Much of this site on a CoA-binding protein from the Nitrospinae/Tectomicrobia group is helical surface made of alanines and leucines, edged by charged residues and a C-terminal loop. Such side chains cannot form hydrogen bonds, so a binder, here an antibody Fv, has to match their shape while accommodating the polar groups around them. All structures and binding effects described here come from computer modelling, with nothing measured experimentally.

Target: MNPSERRLAEILANARTIAVVGLSDDPGRASHRIAAYLQAAGYRILPVNPEVPEALGEKSFRSLEEIAGPVDIVDVFRRPALIPPVAEDFLRMKARPPVFWMQKGIAHPESARRLEAAGAEVVQDLCIKTAHRLLLAGQPSG

Starting Fv: VH: QVQLQQSGAELVKPGASVKISCKASGYTFTNYDMNWVKQRPGKGLEWIGQIYPGNGDTNYNGKFKGKATLTADKSSSTAYMQFSSLTSEDSAVYFCARNLGPWNKALGYWGQGTTLTVSS VL: DIQMTQTTSSLSASLGDRVSISCRASQDLVVLLNWYQQKPDGTVKLLIHYIKNLASGVPSRFSGSGFGTDYSLTITNLEQEDIATYFCQQTRKYPFTFGAGTKLEIK

Structure prediction before any mutation:
Amino acid sequence: MNPSERRLAEILANARTIAVVGLSDDPGRASHRIAAYLQAAGYRILPVNPEVPEALGEKSFRSLEEIAGPVDIVDVFRRPALIPPVAEDFLRMKARPPVFWMQKGIAHPESARRLEAAGAEVVQDLCIKTAHRLLLAGQPSG
Amino acid sequence: QVQLQQSGAELVKPGASVKISCKASGYTFTNYDMNWVKQRPGKGLEWIGQIYPGNGDTNYNGKFKGKATLTADKSSSTAYMQFSSLTSEDSAVYFCARNLGPWNKALGYWGQGTTLTVSS
Amino acid sequence: DIQMTQTTSSLSASLGDRVSISCRASQDLVVLLNWYQQKPDGTVKLLIHYIKNLASGVPSRFSGSGFGTDYSLTITNLEQEDIATYFCQQTRKYPFTFGAGTKLEIK
Repeated sequence: MNPSERRLAEILANARTIAVVGLSDDPGRASHRIAAYLQAAGYRILPVNPEVPEALGEKSFRSLEEIAGPVDIVDVFRRPALIPPVAEDFLRMKARPPVFWMQKGIAHPESARRLEAAGAEVVQDLCIKTAHRLLLAGQPSG
Repeated sequence: QVQLQQSGAELVKPGASVKISCKASGYTFTNYDMNWVKQRPGKGLEWIGQIYPGNGDTNYNGKFKGKATLTADKSSSTAYMQFSSLTSEDSAVYFCARNLGPWNKALGYWGQGTTLTVSS
Repeated sequence: DIQMTQTTSSLSASLGDRVSISCRASQDLVVLLNWYQQKPDGTVKLLIHYIKNLASGVPSRFSGSGFGTDYSLTITNLEQEDIATYFCQQTRKYPFTFGAGTKLEIK
């Protein structure tokens, strides 16, 4: 089960650096559009994709383990079958991030339980752009 | 690098109309909301409303609907606020202010202010 | 409308002091609470957004905190340049609203 809306707002408000696993260099792909949104919102984006050398003006990492500096959120665009190896990479990071975020359509409850047991907060099946727009950009509804 | 340059002080008579300008530079004008804020002498700040220059959409504080009209000219990167039927209650300093980010509605960049005096 | 209340209208302190300025909202703001500084010459700048995130160029002696409806701006090691009026603001719901301001004077 995902963190509350309040907790999601706190996570997004306090984060500065987001590593995006599966970030494409094709502007037509969801991973690219959503990462571009986050970059425009003021987050530093670290692309993580062994097949992409650069995205959004940032050099890409081949895996999460290559990232030496702090990361606040790992945002994952990988089909569910590929979540376990990404979760293992996350757990091996030198400066382990507090948050593992699986995008809309992506859930892996077994990996989520393992990550939570290791102290991470896990978000499943939720678009990070949608959450940011609803929780931080201010809602126009009365 | 972001700069908001407002038009100069205005002295007007009750019942008149006035149009205050805010010229933007150092960023893509059409991508950020432009806000307007009122401050009466010795008083606090009141949000008047905002305009998104990209498509002209506006949101007004209901207190200022019918009093203030917000417009933007994309070709000159200039936002405008027009008042009608001025009274002494409209005497104030008026600021334009840009959102901190496209989705962050904190007022990140402020103009220098324009003093409006309504006097008979 | 969400009302923003700053009950202290003015505050006097000495150079080097620590002060806190309170702000209360009539509704939960979650994280959508900002602070502004207005200098005596009338210029305004953003200090803090999302409760505690310092705007670019703002000294670390400024900090923000709060939860739900209760928020604080704290200034440590007060300097002469901190003479100003401080406003909180919510951006959760239209119309965006400000507190009445707290004027800080240094003796």

Numbering is sequential along each chain, without an antibody scheme. In the starting model, light-chain V31 lies against target A9, E10 and A13, L32 against L136, and Y50 against both A13 and L136. Light-chain N53 hydrogen-bonds to the backbone of A13, while D28 forms a salt bridge with target R6, which framework residue F67 also contacts. Heavy-chain W103 rests against target Y37, R133 and A137. Each variant is made from the baseline, the best design so far, and compared with it.

## Light-chain Y50D/K93H

With Y50D/K93H, predicted affinity is much lower. The model cannot place this variant reliably. Y50, in CDR-L2, spans target A13 and L136, whereas K93, in CDR-L3, only grazes Q139. Putting a short, charged aspartate on that nonpolar patch is the likelier problem, although the pair does not separate the two effects.

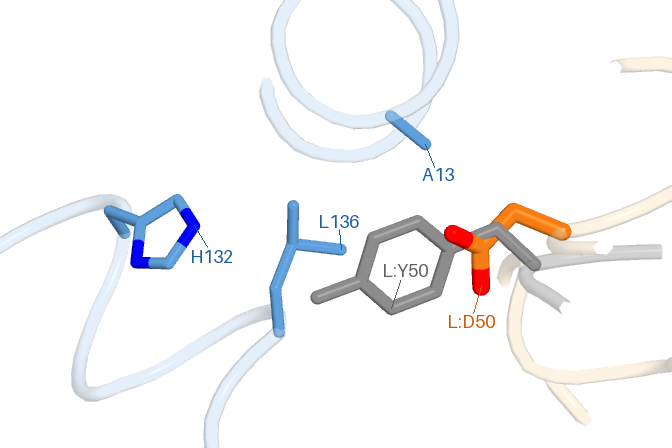
Light-chain Y50D near target A13, H132 and L136, with the old side chain gray, the new one orange and target residues blue. These views use one predicted model apiece and draw its polar contacts as dashes; the discussion ignores those that don't recur across predictions.

## Light-chain V30I/K52T

V30I/K52T gives much lower predicted affinity, and no dependable binding mode. Both original residues are peripheral: V30, in CDR-L1, brushes target R6 and A9, and K52, in CDR-L2, brushes N14. One substitution adds a carbon and the other removes a charge, but such light contacts do not explain the loss.

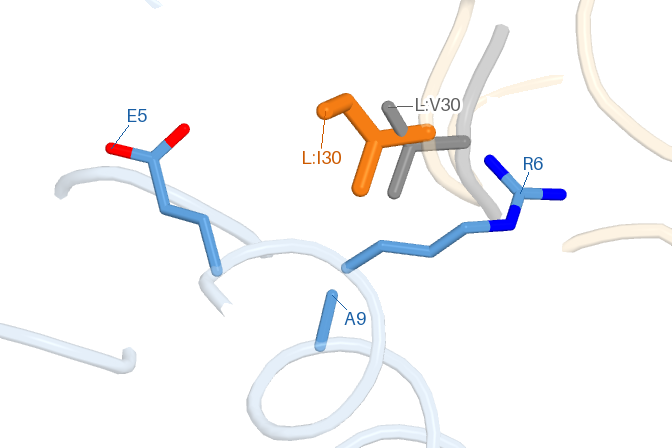
Light-chain V30I with target E5, R6 and A9.

## Heavy-chain P102V, light-chain V30G

Combining heavy-chain P102V with light-chain V30G lowers predicted affinity sharply. P102, in CDR-H3, has only a glancing contact with target A40, and the variant's position is too uncertain to assign new contacts. Losing a proline and gaining a glycine both free the backbone, so either loop may hold its shape less well.

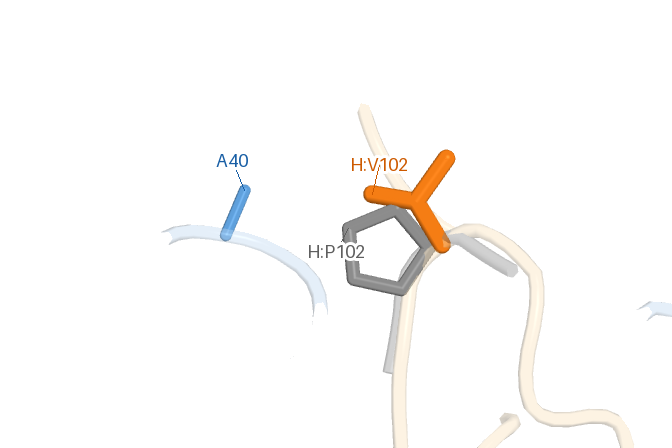
Heavy-chain P102V beside target A40, with the variant laid onto the baseline's pose.

## Light-chain V30T

For V30T alone, predicted affinity is lower. Threonine keeps valine's faint contacts with target R6 and A9 and also brushes L135. The two side chains are nearly the same shape, so the likely cost is a hydroxyl replacing a methyl in a fairly nonpolar spot, with no hydrogen bond to compensate.

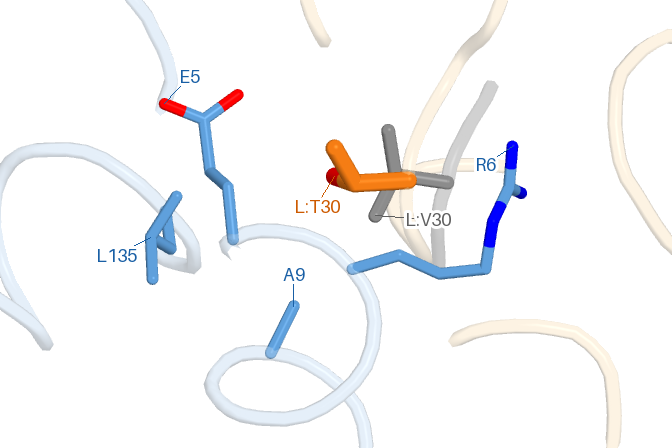
Light-chain V30T among target E5, R6, A9 and L135.

## Light-chain D28S/Y50G

Predicted affinity falls steeply with D28S/Y50G, and the model finds no convincing complex. Serine lacks the charge that pairs D28 with target R6, and glycine has nothing to lay over A13 and L136. Either loss could account for the result.

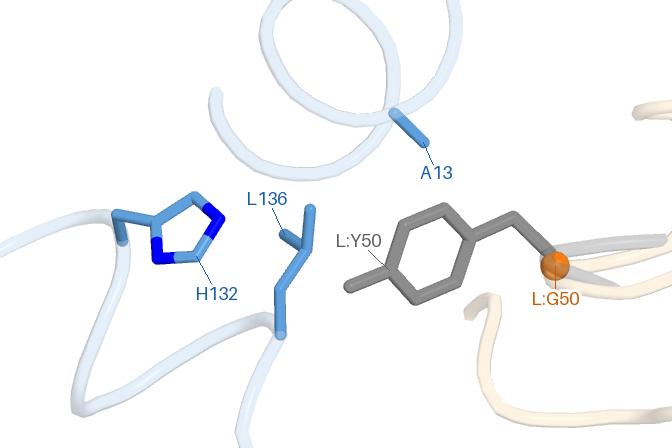
Light-chain Y50G near target A13, H132 and L136, with the variant laid onto the baseline's pose.

## Light-chain Y50N

The single substitution Y50N leaves predicted affinity much lower. The docking again becomes uncertain, and this time position 50 alone is responsible. Asparagine is neutral, so the trouble here goes beyond charge: a small polar amide probably cannot replace the broad ring that covers target A13 and L136.

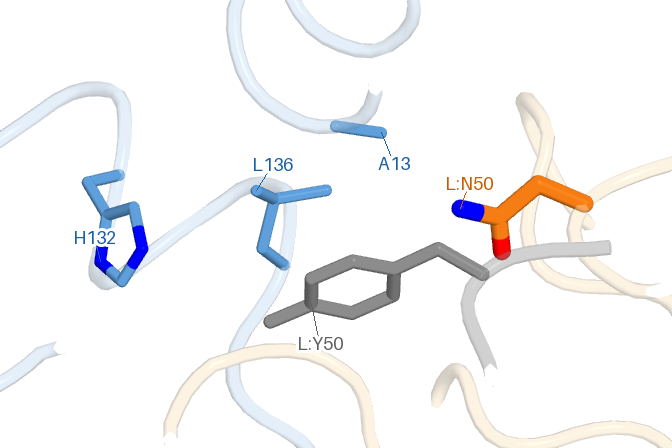
Light-chain Y50N with target A13, H132 and L136.

## Light-chain D28T/V30L

D28T/V30L brings a large drop in predicted affinity, with no trustworthy geometry to inspect. Threonine cannot keep the salt bridge to target R6, and leucine changes the branching of the side chain beside R6 and A9. The missing charge is a plausible cause, but leucine may contribute.

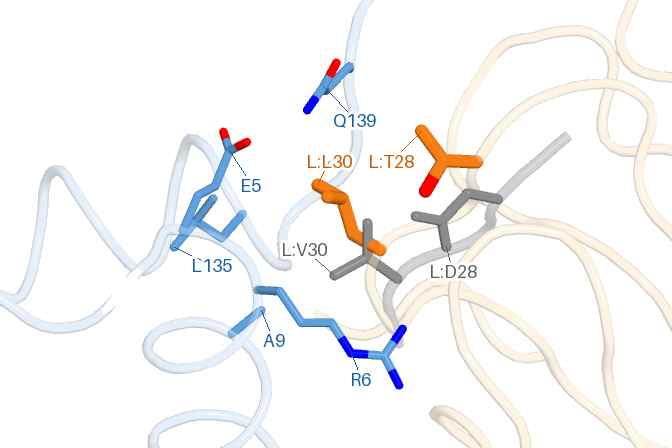
Light-chain D28T/V30L with target E5, R6, A9, L135 and Q139.

## Heavy-chain K105E, light-chain D28K

When heavy-chain K105E accompanies light-chain D28K, predicted affinity is far lower. The model settles on no reliable arrangement. Both substitutions reverse a charge: K105, in CDR-H3, merely skims target A137, whereas a lysine at 28 would face R6 and could turn attraction into repulsion. That makes D28K the stronger suspect, though it is not isolated.

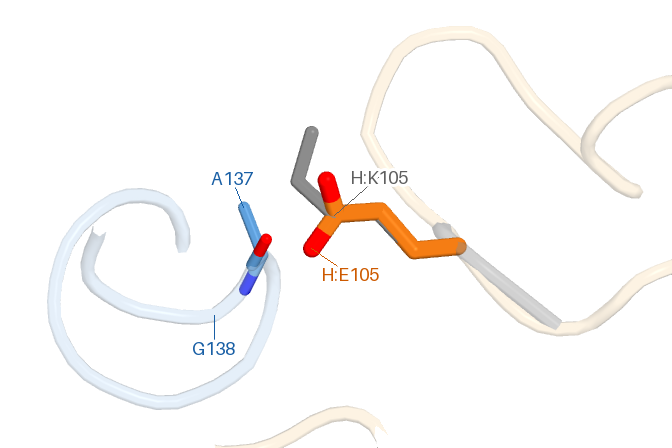
Heavy-chain K105E near target A137 and G138, with the variant laid onto the baseline's pose.

## Heavy-chain W103L, light-chain L32W

Heavy-chain W103L with light-chain L32W has much lower predicted affinity, and its placement is unresolved. Leucine offers less surface than the indole lying against target Y37, R133 and A137, while tryptophan may be too bulky where L32 meets L136. Both sites stay hydrophobic, which suggests that shape matters in at least one.

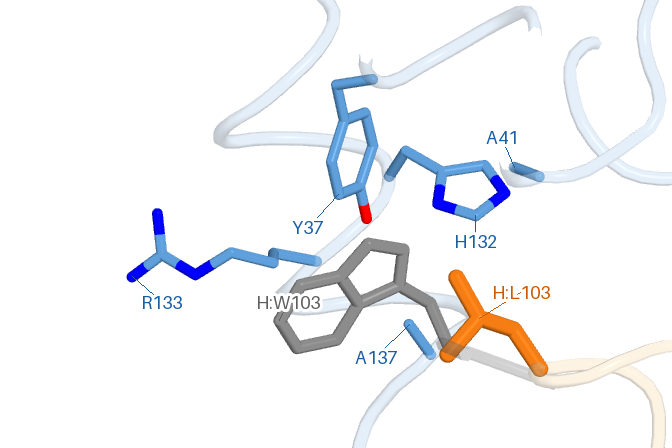
Heavy-chain W103L with target Y37, A41, H132, R133 and A137.

## Light-chain V31I/L32A

With V31I/L32A in CDR-L1, predicted affinity drops a long way. No credible complex emerges. Isoleucine adds bulk where V31 already meets target A9, E10 and A13, and alanine removes most of the side chain that reaches L136. Crowding, a gap or both could be at fault.

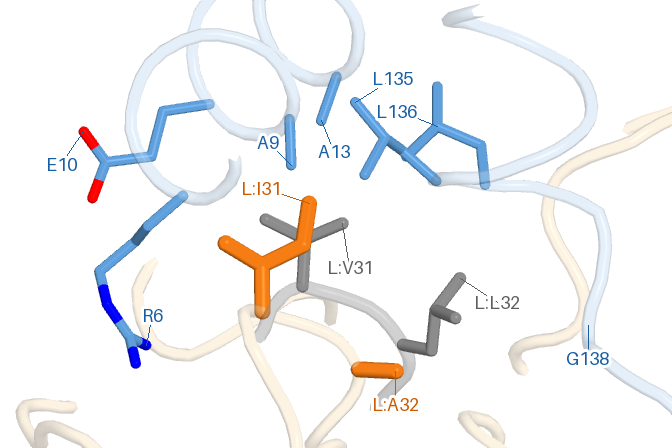
Light-chain V31I/L32A with target R6, A9, E10, A13, L135, L136 and G138.

## Light-chain L32P/N53D

Much lower predicted affinity follows from L32P/N53D, and the binding mode is left undefined. Proline could distort CDR-L1 while giving up leucine's contact with target L136. N53 probably donates its hydrogen bond to the backbone carbonyl of A13, which a charged aspartate could not do. The two effects cannot be separated.

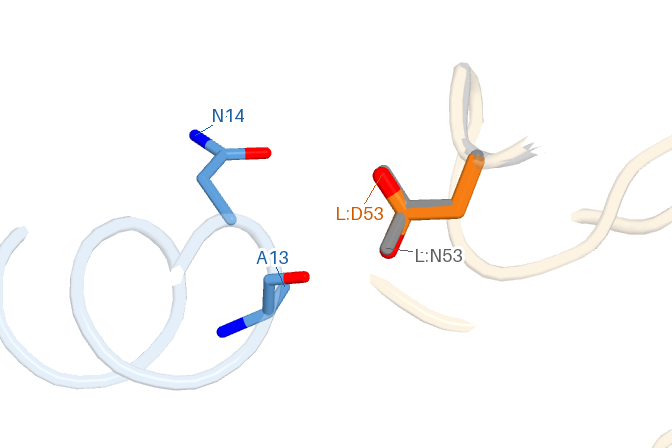
Light-chain N53D near target A13 and N14, with the variant laid onto the baseline's pose.

## Heavy-chain K105P

K105P raises predicted affinity and becomes the baseline. Where lysine skims target A137, proline lightly touches both L136 and A137. The clearer change is in the other chain, where light-chain Y50 gains a hydrogen bond to the backbone of L136. Proline may stiffen CDR-H3 and let the Fv seat better against the end of this helix.

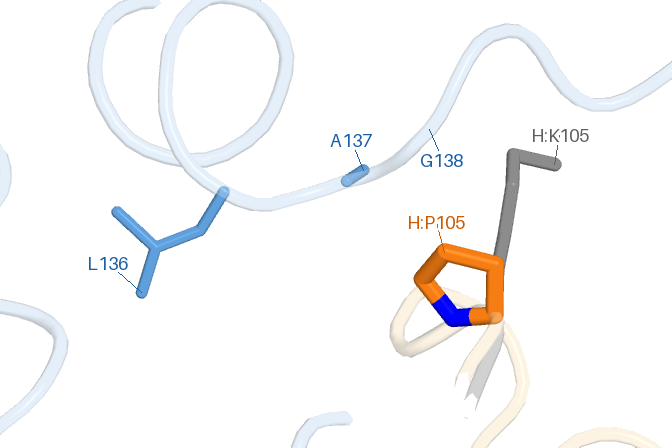
Heavy-chain K105P beside target L136, A137 and G138.

## Light-chain Y50L

Predicted affinity is lower with Y50L. Leucine keeps the contact with target A13 but loses both the packing and the backbone hydrogen bond at L136. Elsewhere, heavy-chain W103 loses contact with target R133, and the backbone of light-chain R92 gains a hydrogen bond to Q139. Nonpolar bulk seems to do part of tyrosine's job, with the ring's reach and hydroxyl supplying the rest.

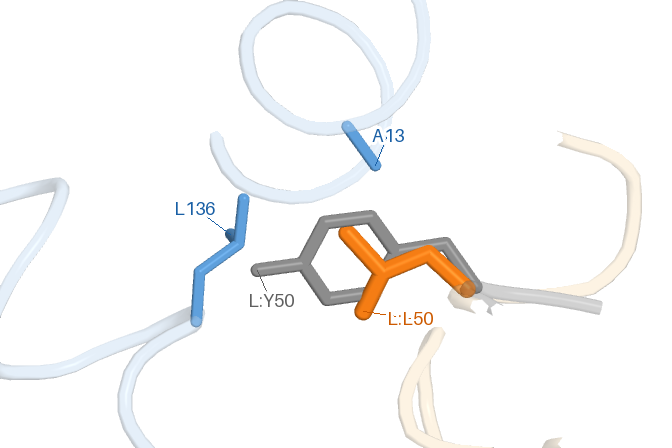
Light-chain Y50L with target A13 and L136.

## Light-chain V31F/L32F

V31F/L32F makes predicted affinity much lower, and the model can no longer dock the Fv with any certainty. Valine and leucine already lie against target A9, E10, A13 and L136. Two phenyl rings probably need more room than this shallow surface offers, although one alone might be tolerated.

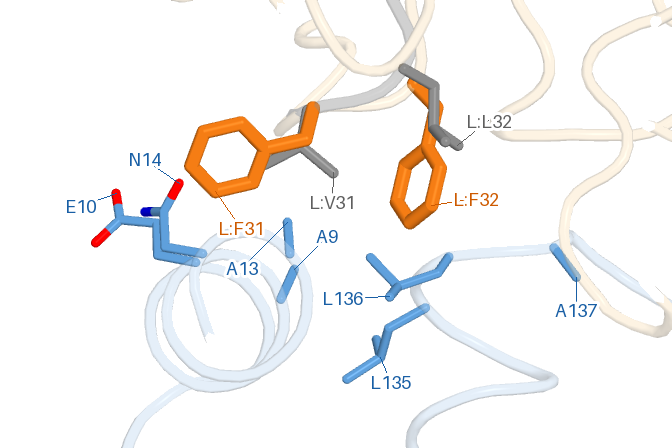
Light-chain V31F/L32F with target A9, E10, A13, N14, L135, L136 and A137.

## Heavy-chain W103H, light-chain F96W

For heavy-chain W103H with light-chain F96W, predicted affinity is higher, and both substitutions enter the baseline. Tryptophan at 103 contacts target Y37, A41, R133 and A137; the smaller histidine keeps Y37 and A41, adds A40 and gives up the other two. In CDR-L3, F96 has no consistent target contact, but tryptophan reaches G138 and Q139. Engaging this loop may explain the gain, as may histidine's fit against the alanines.

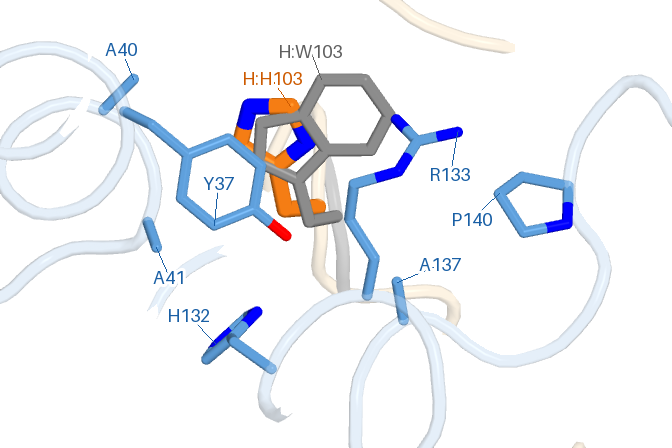
Heavy-chain W103H with target Y37, A40, A41, H132, R133, A137 and P140.

## Light-chain V30I/W96R

V30I/W96R yields higher predicted affinity, and both are kept. Isoleucine makes firm contact with target R6, which valine only brushes. Arginine trades tryptophan's packing against G138 and Q139 for a hydrogen bond to the backbone of G138, a natural role for a long donor side chain. Neither can be credited alone. V30I also appeared in the much poorer variant with K52T, so that loss may reflect K52T or the earlier background.

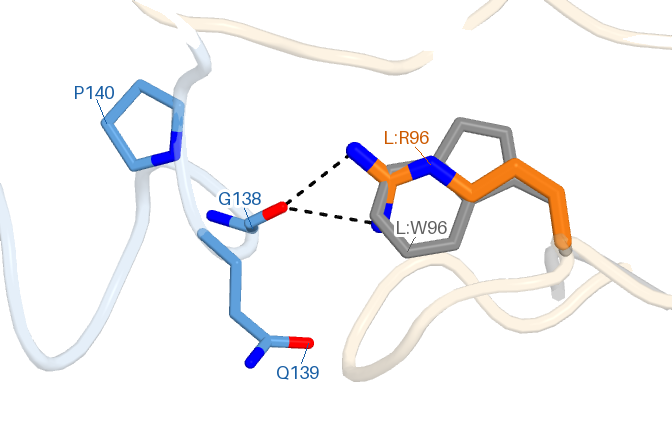
Light-chain W96R with target G138, Q139 and P140.

## What the target asks of a binder

This last variant is the best overall. It differs from the start by heavy-chain W103H/K105P and light-chain V30I/F96R, its predicted affinity is much higher, and its interface is modelled with confidence.

Final Fv: VH: QVQLQQSGAELVKPGASVKISCKASGYTFTNYDMNWVKQRPGKGLEWIGQIYPGNGDTNYNGKFKGKATLTADKSSSTAYMQFSSLTSEDSAVYFCARNLGPHNPALGYWGQGTTLTVSS VL: DIQMTQTTSSLSASLGDRVSISCRASQDLIVLLNWYQQKPDGTVKLLIHYIKNLASGVPSRFSGSGFGTDYSLTITNLEQEDIATYFCQQTRKYPRTFGAGTKLEIK

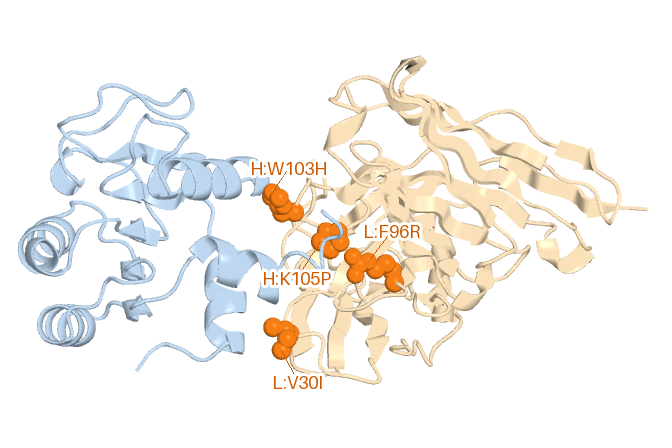
The final complex, with the target pale blue, the binder pale orange and side chains that differ from the start as orange spheres.

The predictions favor close, nonpolar coverage of target A9, A13 and L136. Light-chain Y50 has the most direct support, bridging A13 and L136 with its ring and hydrogen-bonding to the L136 backbone. Beside it, the favored residues are medium-sized aliphatics, V31 and L32, and a hydrogen-bonding amide, N53. Target R6 is best met by an acid at light-chain 28, with nonpolar support from I30 and F67.

In the heavy chain, the predictions favor compact rings: P102 and H103 against the patch formed by target Y37, A40 and A41, and P105 against A137. The target's C-terminal loop takes hydrogen-bond partners, with light-chain R96 engaging the G138 backbone, light-chain Y94 hydrogen-bonding and packing with Q139, and heavy-chain D33 reaching S141.

The clearest things to avoid are replacing light-chain Y50, especially with a small polar residue, and putting threonine at light-chain 30. Removing the acid at 28 and resizing 31 or 32 also accompany large predicted losses, though that evidence comes only from paired substitutions.